# Fitting a nanobody to a carboxypeptidase regulatory-like domain

Strands, loops and a little helix meet at this site, mixing greasy side chains with charges and exposed backbone. The chemical problem is to cover the greasy parts while giving buried polar groups partners to replace the water they lose. The target is a carboxypeptidase regulatory-like domain-containing protein from Rhodospirillales, possibly just one domain of it. Every structure and binding verdict here comes from computation, not experiment.

Target sequence: MKRFFVFALFVLMFAAHHNPVAAQITMSRPLYEPSTRFVEKDFKWSAKKGTGVISGLATLRSPGGYIQTADGEEVTLIAKNAYTDEIVSKTREDGFFDEYLNVKKNPKYDKYRITQMADKKGGFRFENLPAGKWYIVTRVIWYTRDQTSQMHVNGGLLWGEISLSDGQVRDDIKLNSIIHMTK

Starting nanobody: EVQLQASGGGLVQAGGSLRLSCAASGSTDNIIIRAWYRQSPGKERELVAKSKDGSISYADSVKGRFTISNDAAKNTVDLQMNSLKPEDTAVYYCNAIKLLDDTESSAVSLVWGQGTQVTVSS

A model of the two together, with the target as the first chain:
Amino acid sequence: MKRFFVFALFVLMFAAHHNPVAAQITMSRPLYEPSTRFVEKDFKWSAKKGTGVISGLATLRSPGGYIQTADGEEVTLIAKNAYTDEIVSKTREDGFFDEYLNVKKNPKYDKYRITQMADKKGGFRFENLPAGKWYIVTRVIWYTRDQTSQMHVNGGLLWGEISLSDGQVRDDIKLNSIIHMTK
Amino acid sequence: EVQLQASGGGLVQAGGSLRLSCAASGSTDNIIIRAWYRQSPGKERELVAKSKDGSISYADSVKGRFTISNDAAKNTVDLQMNSLKPEDTAVYYCNAIKLLDDTESSAVSLVWGQGTQVTVSS
Repeated sequence: MKRFFVFALFVLMFAAHHNPVAAQITMSRPLYEPSTRFVEKDFKWSAKKGTGVISGLATLRSPGGYIQTADGEEVTLIAKNAYTDEIVSKTREDGFFDEYLNVKKNPKYDKYRITQMADKKGGFRFENLPAGKWYIVTRVIWYTRDQTSQMHVNGGLLWGEISLSDGQVRDDIKLNSIIHMTK
Repeated sequence: EVQLQASGGGLVQAGGSLRLSCAASGSTDNIIIRAWYRQSPGKERELVAKSKDGSISYADSVKGRFTISNDAAKNTVDLQMNSLKPEDTAVYYCNAIKLLDDTESSAVSLVWGQGTQVTVSS
């Protein structure tokens, strides 16, 4: 009944391989275990084939007004439901792309993740999608050096909620703010 | 831009106490999370204590023994460590998450302080 394995952070483990600081932090932190029950039925619609399209750009502005992109980062679609609502809410609260993706997920969660790599402009495209409500998640990161030559990891997680009608083409998605983060 | 430095480490016998301090300098506006981590030789860095918007959490291994506190006047986050055990031996690092707050950015910066050694002898 309560034999959830740690599937949490599978996405983080991939991201951590591209970010040495993130990898160190991710592997050492306690896992957050969602209180909402995983119900596979709430995901099954998202595994069907459709004709919908989700496409867009993932970028952030750094200080000085320069554009940073999600180049080389995974962009993930996952069904919106009560389980993923809790995960998204918890992850967005903290603004930590490394620490707050350390979520223990049900082992079947990764079966329903749909992923694409962002291109140099931060562009992404998902095709053959069924109608429904989707979460989209990625991150934009860049590094700077302080006056002591220590590296800083900058950026954050980008989340969007997309309602997709049957056969709809959403090519206007812009992931460009972590405004869900508290000030 | 923001620099953190942990201090206050040293050698102490089991059962003793130490107080660590994390001083912040540079651009310290908009820090939203302050935390203490530790790393023992051959192990991954682990969270010890975190403060976010007045909400405090601790690792289970240190609950009831360690206390995190903010000193806004000194711009420090302190870690009071009581009832120390040999297992608490590690390099302790402080960490901060800062909003990169301008009208064009909605991003954060993750910064690590240099560590301070704590050694607990039996």

Numbering is sequential along each chain. Each design alters the binder and is compared with the incumbent, the best so far.

## Design 1

Q: What does Val108Gly do in CDR3?

A: It is expected to hurt badly. Binder Val108 forms a backbone hydrogen bond with target Gly155, whereas the variant has no reliable pose. Glycine could make that bond too, so the likely cost is a floppier chain and the loss of a hydrophobic side chain.

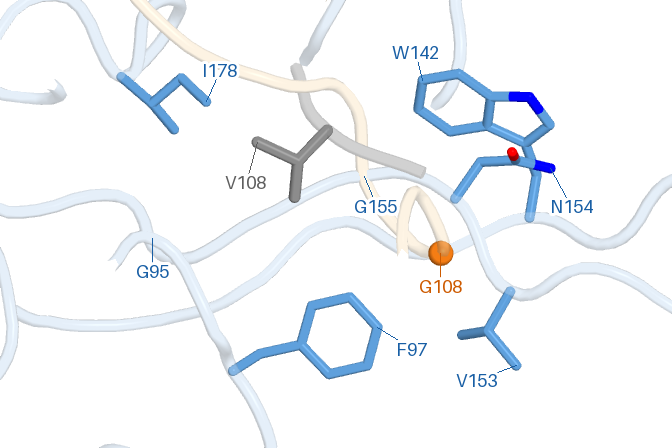
Val108Gly (old side chain gray, new orange) is overlaid on the earlier pose near target Phe97 and Gly155 (blue). Each close-up shows one of several predicted models, with close polar atoms joined by dashes; the text follows the consensus of the predictions, so the two can differ.

## Design 2

Q: How do Ser109Pro and Leu110Ala fare together in CDR3?

A: They come out far behind in the prediction. Binder Ser109 hydrogen-bonds to target Asn154, while Leu110 rests against target Val153 and pairs with its backbone. The variant cannot be placed with confidence. Proline removes a hydroxyl and constrains the chain, and alanine gives up hydrophobic bulk, so either could be responsible.

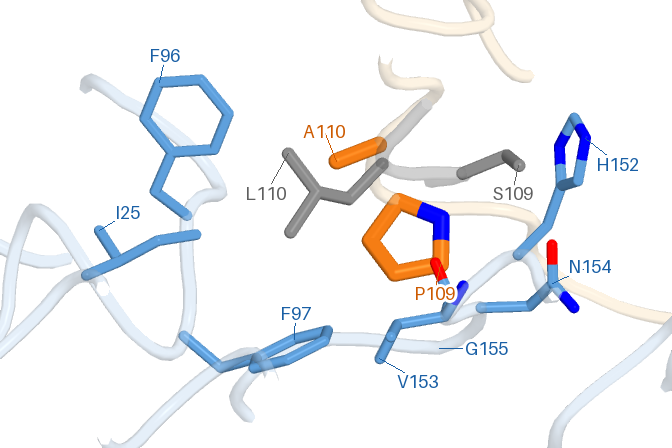
Ser109Pro and Leu110Ala are overlaid on the earlier pose beside target Val153 and Asn154.

## Design 3

Q: What follows from Glu104Trp in CDR3?

A: The modelled interaction gets much weaker. Binder Glu104 has no persistent partner on the target, and the tryptophan variant's placement is uncertain. Contacts do not explain this, though trading a charge for a large ring might change the loop's shape.

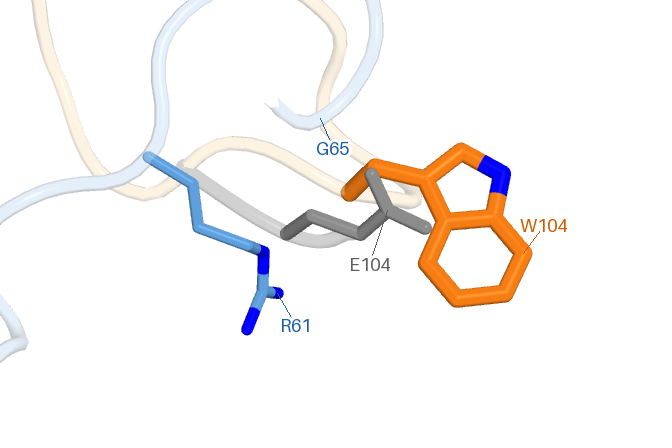
Glu104Trp is shown with target Arg61 and Gly65.

## Design 4

Q: What is the effect of Ser109His in CDR3?

A: It is predicted to destabilize the complex severely. The binder's serine hydrogen-bonds to target Asn154, but histidine yields no trustworthy pose. Although histidine can also form hydrogen bonds, its ring may not fit where a small hydroxyl does.

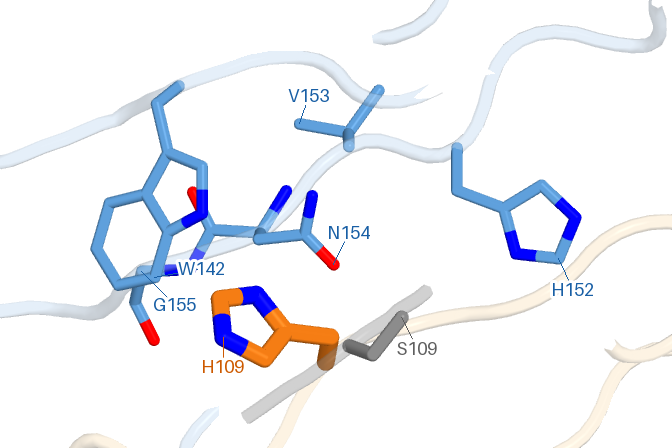
Ser109His is overlaid on the earlier pose near target His152 and Asn154.

## Design 5

Q: What happens when Glu104Trp is paired with Ser109Asn?

A: The pair is expected to hurt greatly. Binder Glu104 has no lasting contact, Ser109 bonds to target Asn154, and the variant settles on no dependable pose. Glu104Trp alone carries a large predicted penalty, so this says little about asparagine.

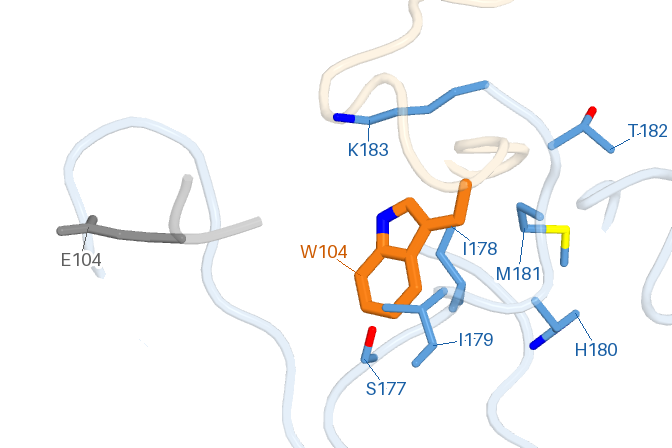
Glu104Trp is overlaid on the earlier pose near target Ser177 through Lys183.

## Design 6

Q: How does Val108Ile compare with the incumbent?

A: It comes out behind in the prediction. With the pose now uncertain, the backbone bond from binder Val108 to target Gly155 cannot be confirmed. Isoleucine keeps valine's branching and adds just one carbon, which suggests that space here is limited.

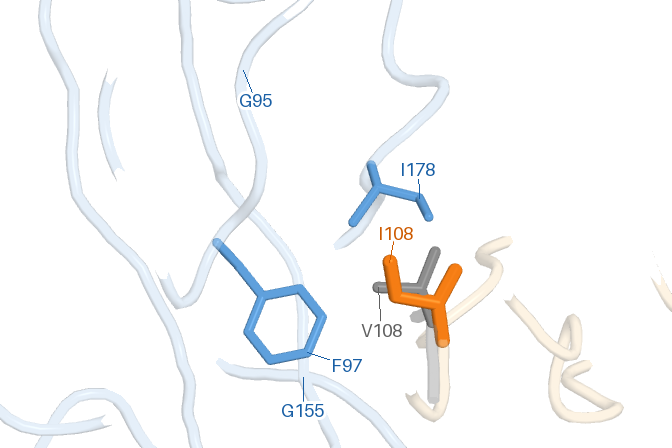
Val108Ile appears with target Phe97, Gly155 and Ile178.

## Design 7

Q: What do Lys52Tyr in CDR2 and Asp102Val in CDR3 do together?

A: The modelled interaction gets stronger, and this becomes the incumbent. Binder residue 52 trades lysine's hydrogen bond to the target Glu93 backbone for tyrosine's packing and hydrogen bonding with target His180. Residue 102, without a steady partner as aspartate, now meets target Pro63, whose nonpolar ring suits valine.

Elsewhere, binder Glu1, Val2 and Gln3 gain contacts with target Thr144, His152 and Asp146, respectively, while binder Leu100 leaves target Trp142. Neither substitution can be credited alone.

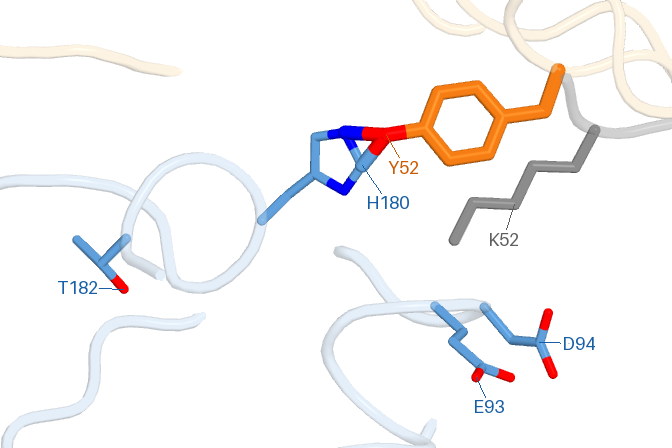
Lys52Tyr is drawn with target Glu93, Asp94 and His180.

## Design 8

Q: What does Ser109Asn do on its own?

A: It is expected to hurt. Like the incumbent's serine, asparagine hydrogen-bonds to target His152 and Asn154, and it adds packing against His152. However, binder Tyr52 loses target His180, and binder Glu1 loses its bond to target Thr144. The larger side chain may keep its local bonds by nudging the rest of the binder out of place.

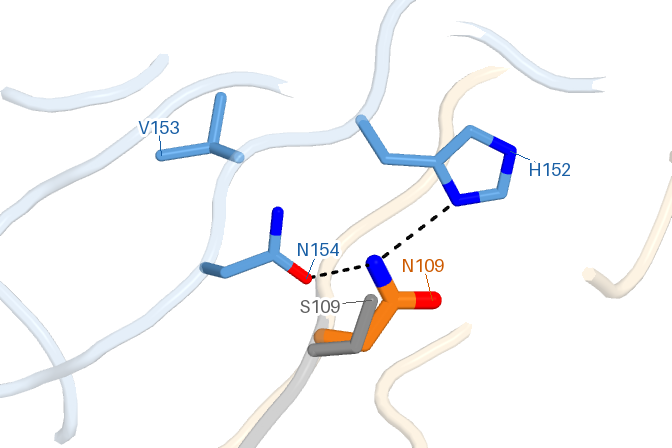
Ser109Asn is shown beside target His152, Val153 and Asn154.

## Design 9

Q: How do Ile32Val in CDR1 and Ala107Val in CDR3 fare?

A: Together they are predicted to destabilize the complex greatly. In the incumbent, binder Ile32 touches target Phe96 and Ala107 lies against target Gly155. The variant has no reliable placement. Shortening residue 32 may loosen its packing, and enlarging 107 may crowd the target backbone, but the effects cannot be separated.

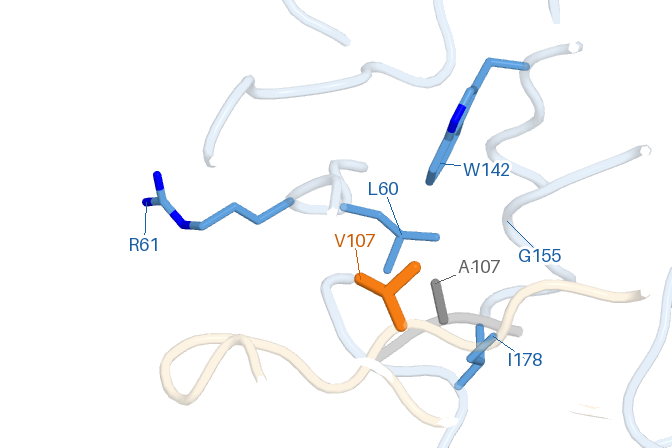
Ala107Val is shown among target Leu60, Trp142 and Gly155.

## Design 10

Q: What follows from Ser106Ile in CDR3?

A: It comes out ahead in the prediction and joins Tyr52 and Val102 in the incumbent. Binder residue 106 keeps its backbone pairing with target Ile178, adds a backbone hydrogen bond to Ser177 and packs against Ile178 and Ile179. A branched hydrophobic residue plausibly suits both the extended backbone and these greasy neighbours.

Binder Ser105 also gains packing on target Arg61. The predicted improvement comes despite binder Glu104 losing a salt bridge to Arg61 and Tyr52 losing target His180.

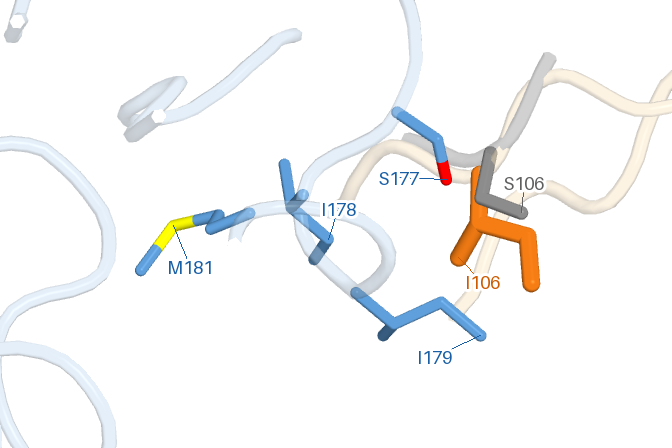
Ser106Ile is drawn beside target Ser177, Ile178 and Ile179.

## Design 11

Q: What is the effect of Leu100Arg in CDR3?

A: The modelled interaction weakens sharply. Binder Leu100 leans on target Pro63, while the arginine variant finds no convincing pose. A proline ring offers nothing to compensate a charge, which may explain the preference for leucine.

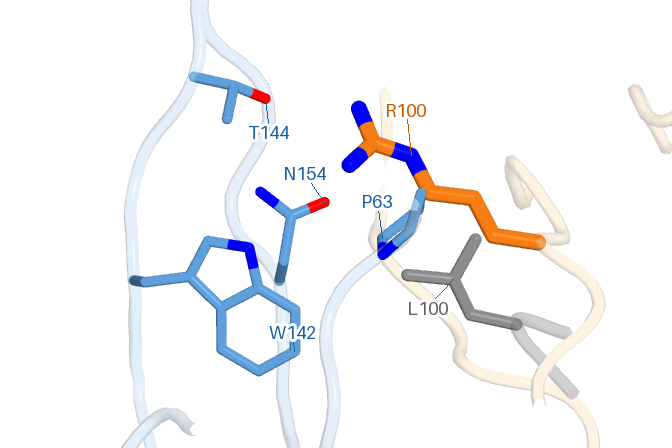
Leu100Arg is overlaid on the earlier pose near target Pro63 and Trp142.

## Design 12

Q: How does Val108Phe perform?

A: It is predicted to destabilize the complex. In this incumbent, binder Val108 touches target Phe96 and Phe97. Phenylalanine keeps Phe97 and the Gly155 backbone bond, but exchanges Phe96 for Ile178 and His180.

Binder Ile32 also loses target Phe96, and Ser105 loses target Arg61. New contacts from binder Glu44 and Arg45 to target Ile25, Thr26 and Ser28 do not compensate. As with isoleucine, extra bulk seems to disturb the fit.

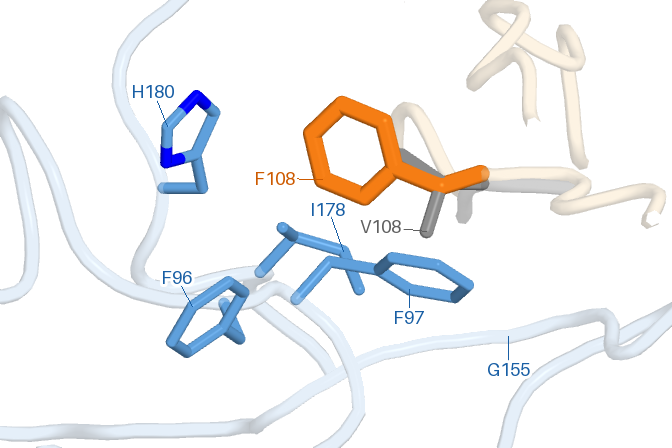
Val108Phe is shown among target Phe96, Phe97, Ile178 and His180.

## Design 13

Q: What does Val111Pro do in CDR3?

A: It is expected to hurt severely. Binder Val111 sits against target Gln150 and His152, and with proline the pose becomes doubtful. Proline lacks a backbone NH and restricts the chain, so it may distort the neighbouring stretch that pairs with the target.

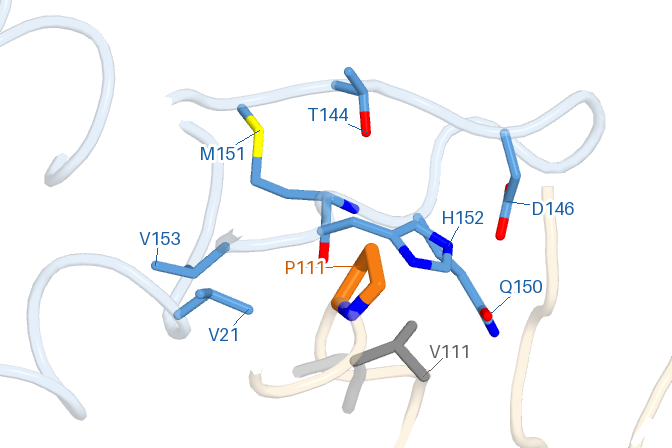
Val111Pro is overlaid on the earlier pose near target Gln150 and His152.

## Design 14

Q: How does Ile106Val compare with the incumbent?

A: The prediction is essentially unchanged, and Ile106 stays. Valine keeps the backbone pairing with target Ile178 but loses the Ser177 bond and the packing on Ile178 and Ile179. Binder Arg45 gains a backbone bond with target Ser28. That gain may offset the losses, or the branching shared by isoleucine and valine may matter more than the extra packing.

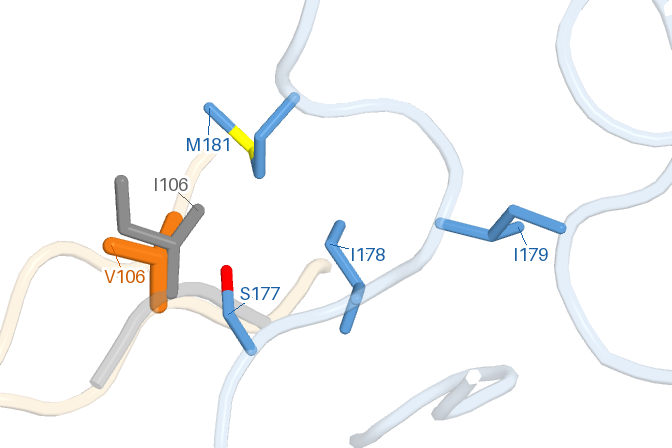
Ile106Val appears beside target Ser177, Ile178 and Ile179.

## Design 15

Q: What happens with Val102Asn in CDR3?

A: The modelled interaction gets weaker. The incumbent's Val102 now rests on target Arg61, whereas asparagine holds no lasting contact, even as binder Asn95 and Leu110 pick up target Tyr100. Aspartate here also lacked a partner, suggesting that small polar groups prefer water while valine can settle against the target loop.

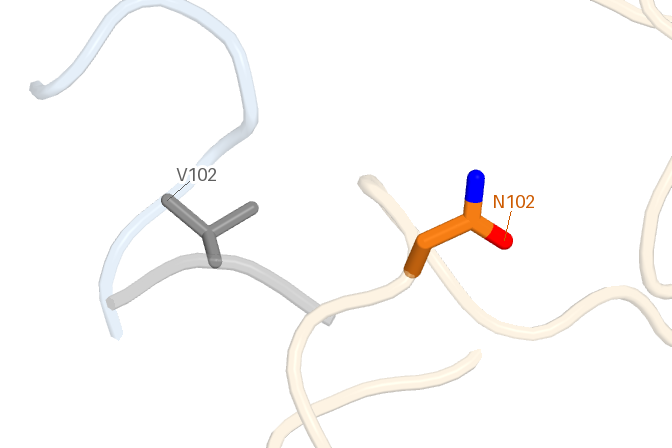
Val102Asn is shown with the old binder laid onto the new pose and no target residue close enough to draw.

## Design 16

Q: What does Asp53Tyr do in CDR2?

A: It is predicted to stabilize the complex and is carried into the incumbent. Binder Asp53 has no regular partner, but tyrosine lies against target Lys183, probably using its ring to cover the lysine's hydrocarbon chain. Binder Tyr52 gains packing on target Glu93 and Met181, and binder Leu99 on target His180, so the benefit may be spread across this edge of the site.

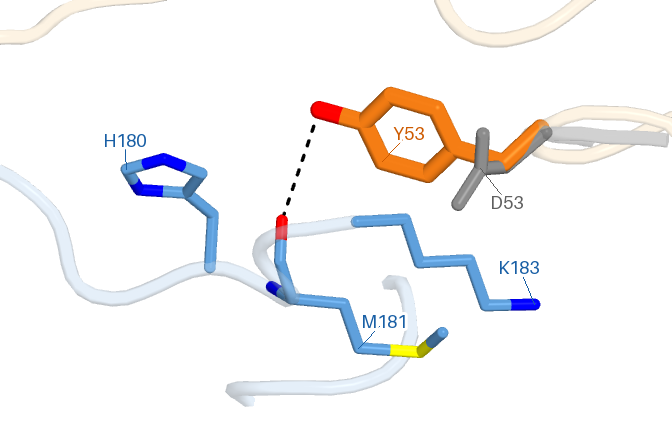
Asp53Tyr is drawn with target His180, Met181 and Lys183.

## Design 17

Q: How do Val108Lys and Leu110Tyr fare together?

A: They fall far behind in the prediction. Both binder positions keep their backbone bonds and touch target Phe97. Lys108 swaps target Phe96 for Ile178, while Tyr110 adds packing on target Val153 and Asp98 and a hydrogen bond to Asp98.

The pose shifts, however, breaking the binder's Ile33 packing on target Phe96, its Lys50 salt bridge to Asp94 and its Tyr52 bond to the Glu93 backbone. A charge among hydrophobic residues or the added bulk could be responsible, and neither substitution is tested alone.

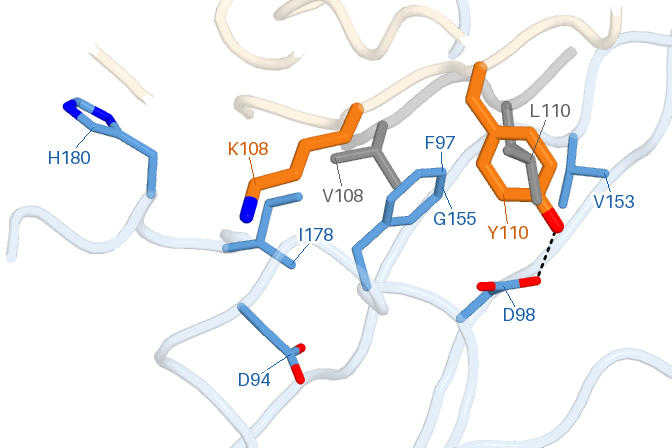
Val108Lys and Leu110Tyr are shown near target Phe97, Asp98, Val153 and Ile178.

## Design 18

Q: What is the effect of Ser105Gln in CDR3?

A: It is expected to hurt. Binder Ser105 hydrogen-bonds to the backbones of target Arg61 and Asn176 and packs against Arg61. Glutamine keeps only the Arg61 bond. Binder Tyr52 also loses packing on target Glu93 and Met181, and binder Leu100 leaves target Pro63. Serine's short reach seems better suited to bridging these backbones.

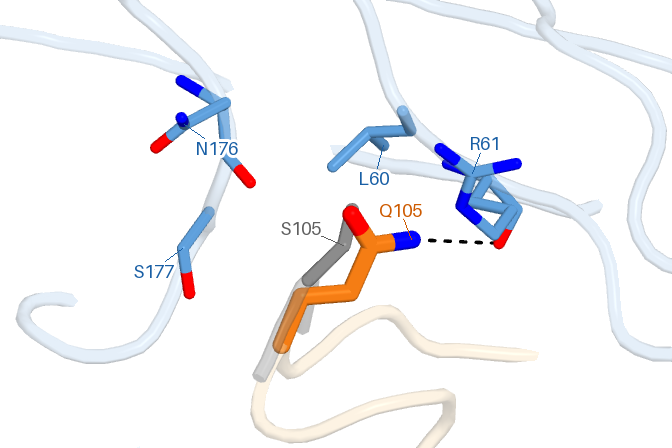
Ser105Gln is shown near target Arg61 and Asn176.

## What this target wants

Design 16 is the overall best, combining Lys52Tyr, Asp53Tyr, Asp102Val and Ser106Ile. It comes out far ahead of the start in the prediction, with a confidently modelled interface.

Final nanobody: EVQLQASGGGLVQAGGSLRLSCAASGSTDNIIIRAWYRQSPGKERELVAKSYYGSISYADSVKGRFTISNDAAKNTVDLQMNSLKPEDTAVYYCNAIKLLDVTESIAVSLVWGQGTQVTVSS

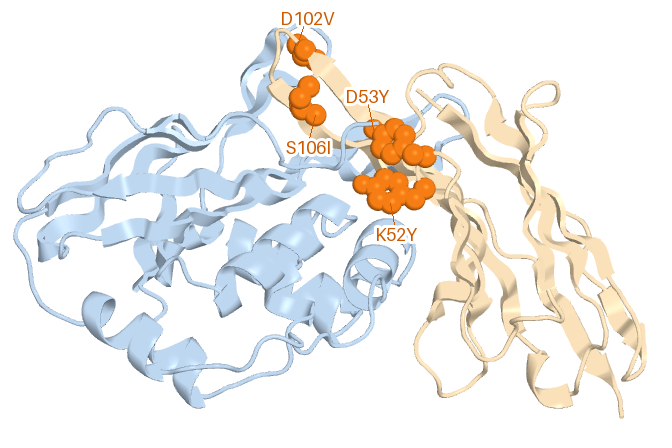
The final complex shows the target in pale blue, the binder in pale orange and the changed side chains as orange spheres.

The predictions favor a binder anchored by CDR3, with Ile106, Val108 and Leu110 pairing backbone to backbone with target Ile178, Gly155 and Val153. Position 106 takes isoleucine or valine, while 108 prefers valine, beside target Phe96 and Phe97, over every smaller or larger residue tried. Small serines suit the hydrogen-bonding positions 105 and 109. Ala107, Leu110 and Val111 are best retained, though the first two are only changed alongside other residues.

Around this core, the models favor nonpolar binder residues at 100 and 102 against target Arg61 to Pro63, and tyrosine at 53 against target Lys183. Tyr52 also packs nearby, but its separate contribution is unknown. Binder Ile33 and Ile97 cover target Phe96, Lys50 pairs with target Asp94, and the binder's N-terminus adds hydrogen bonds.

The predictions disfavor proline in the paired stretch, extra bulk at 105, 108 or 109, arginine at 100, asparagine at 102 and tryptophan at 104. New local contacts are not expected to help when they cost the binder its fit elsewhere.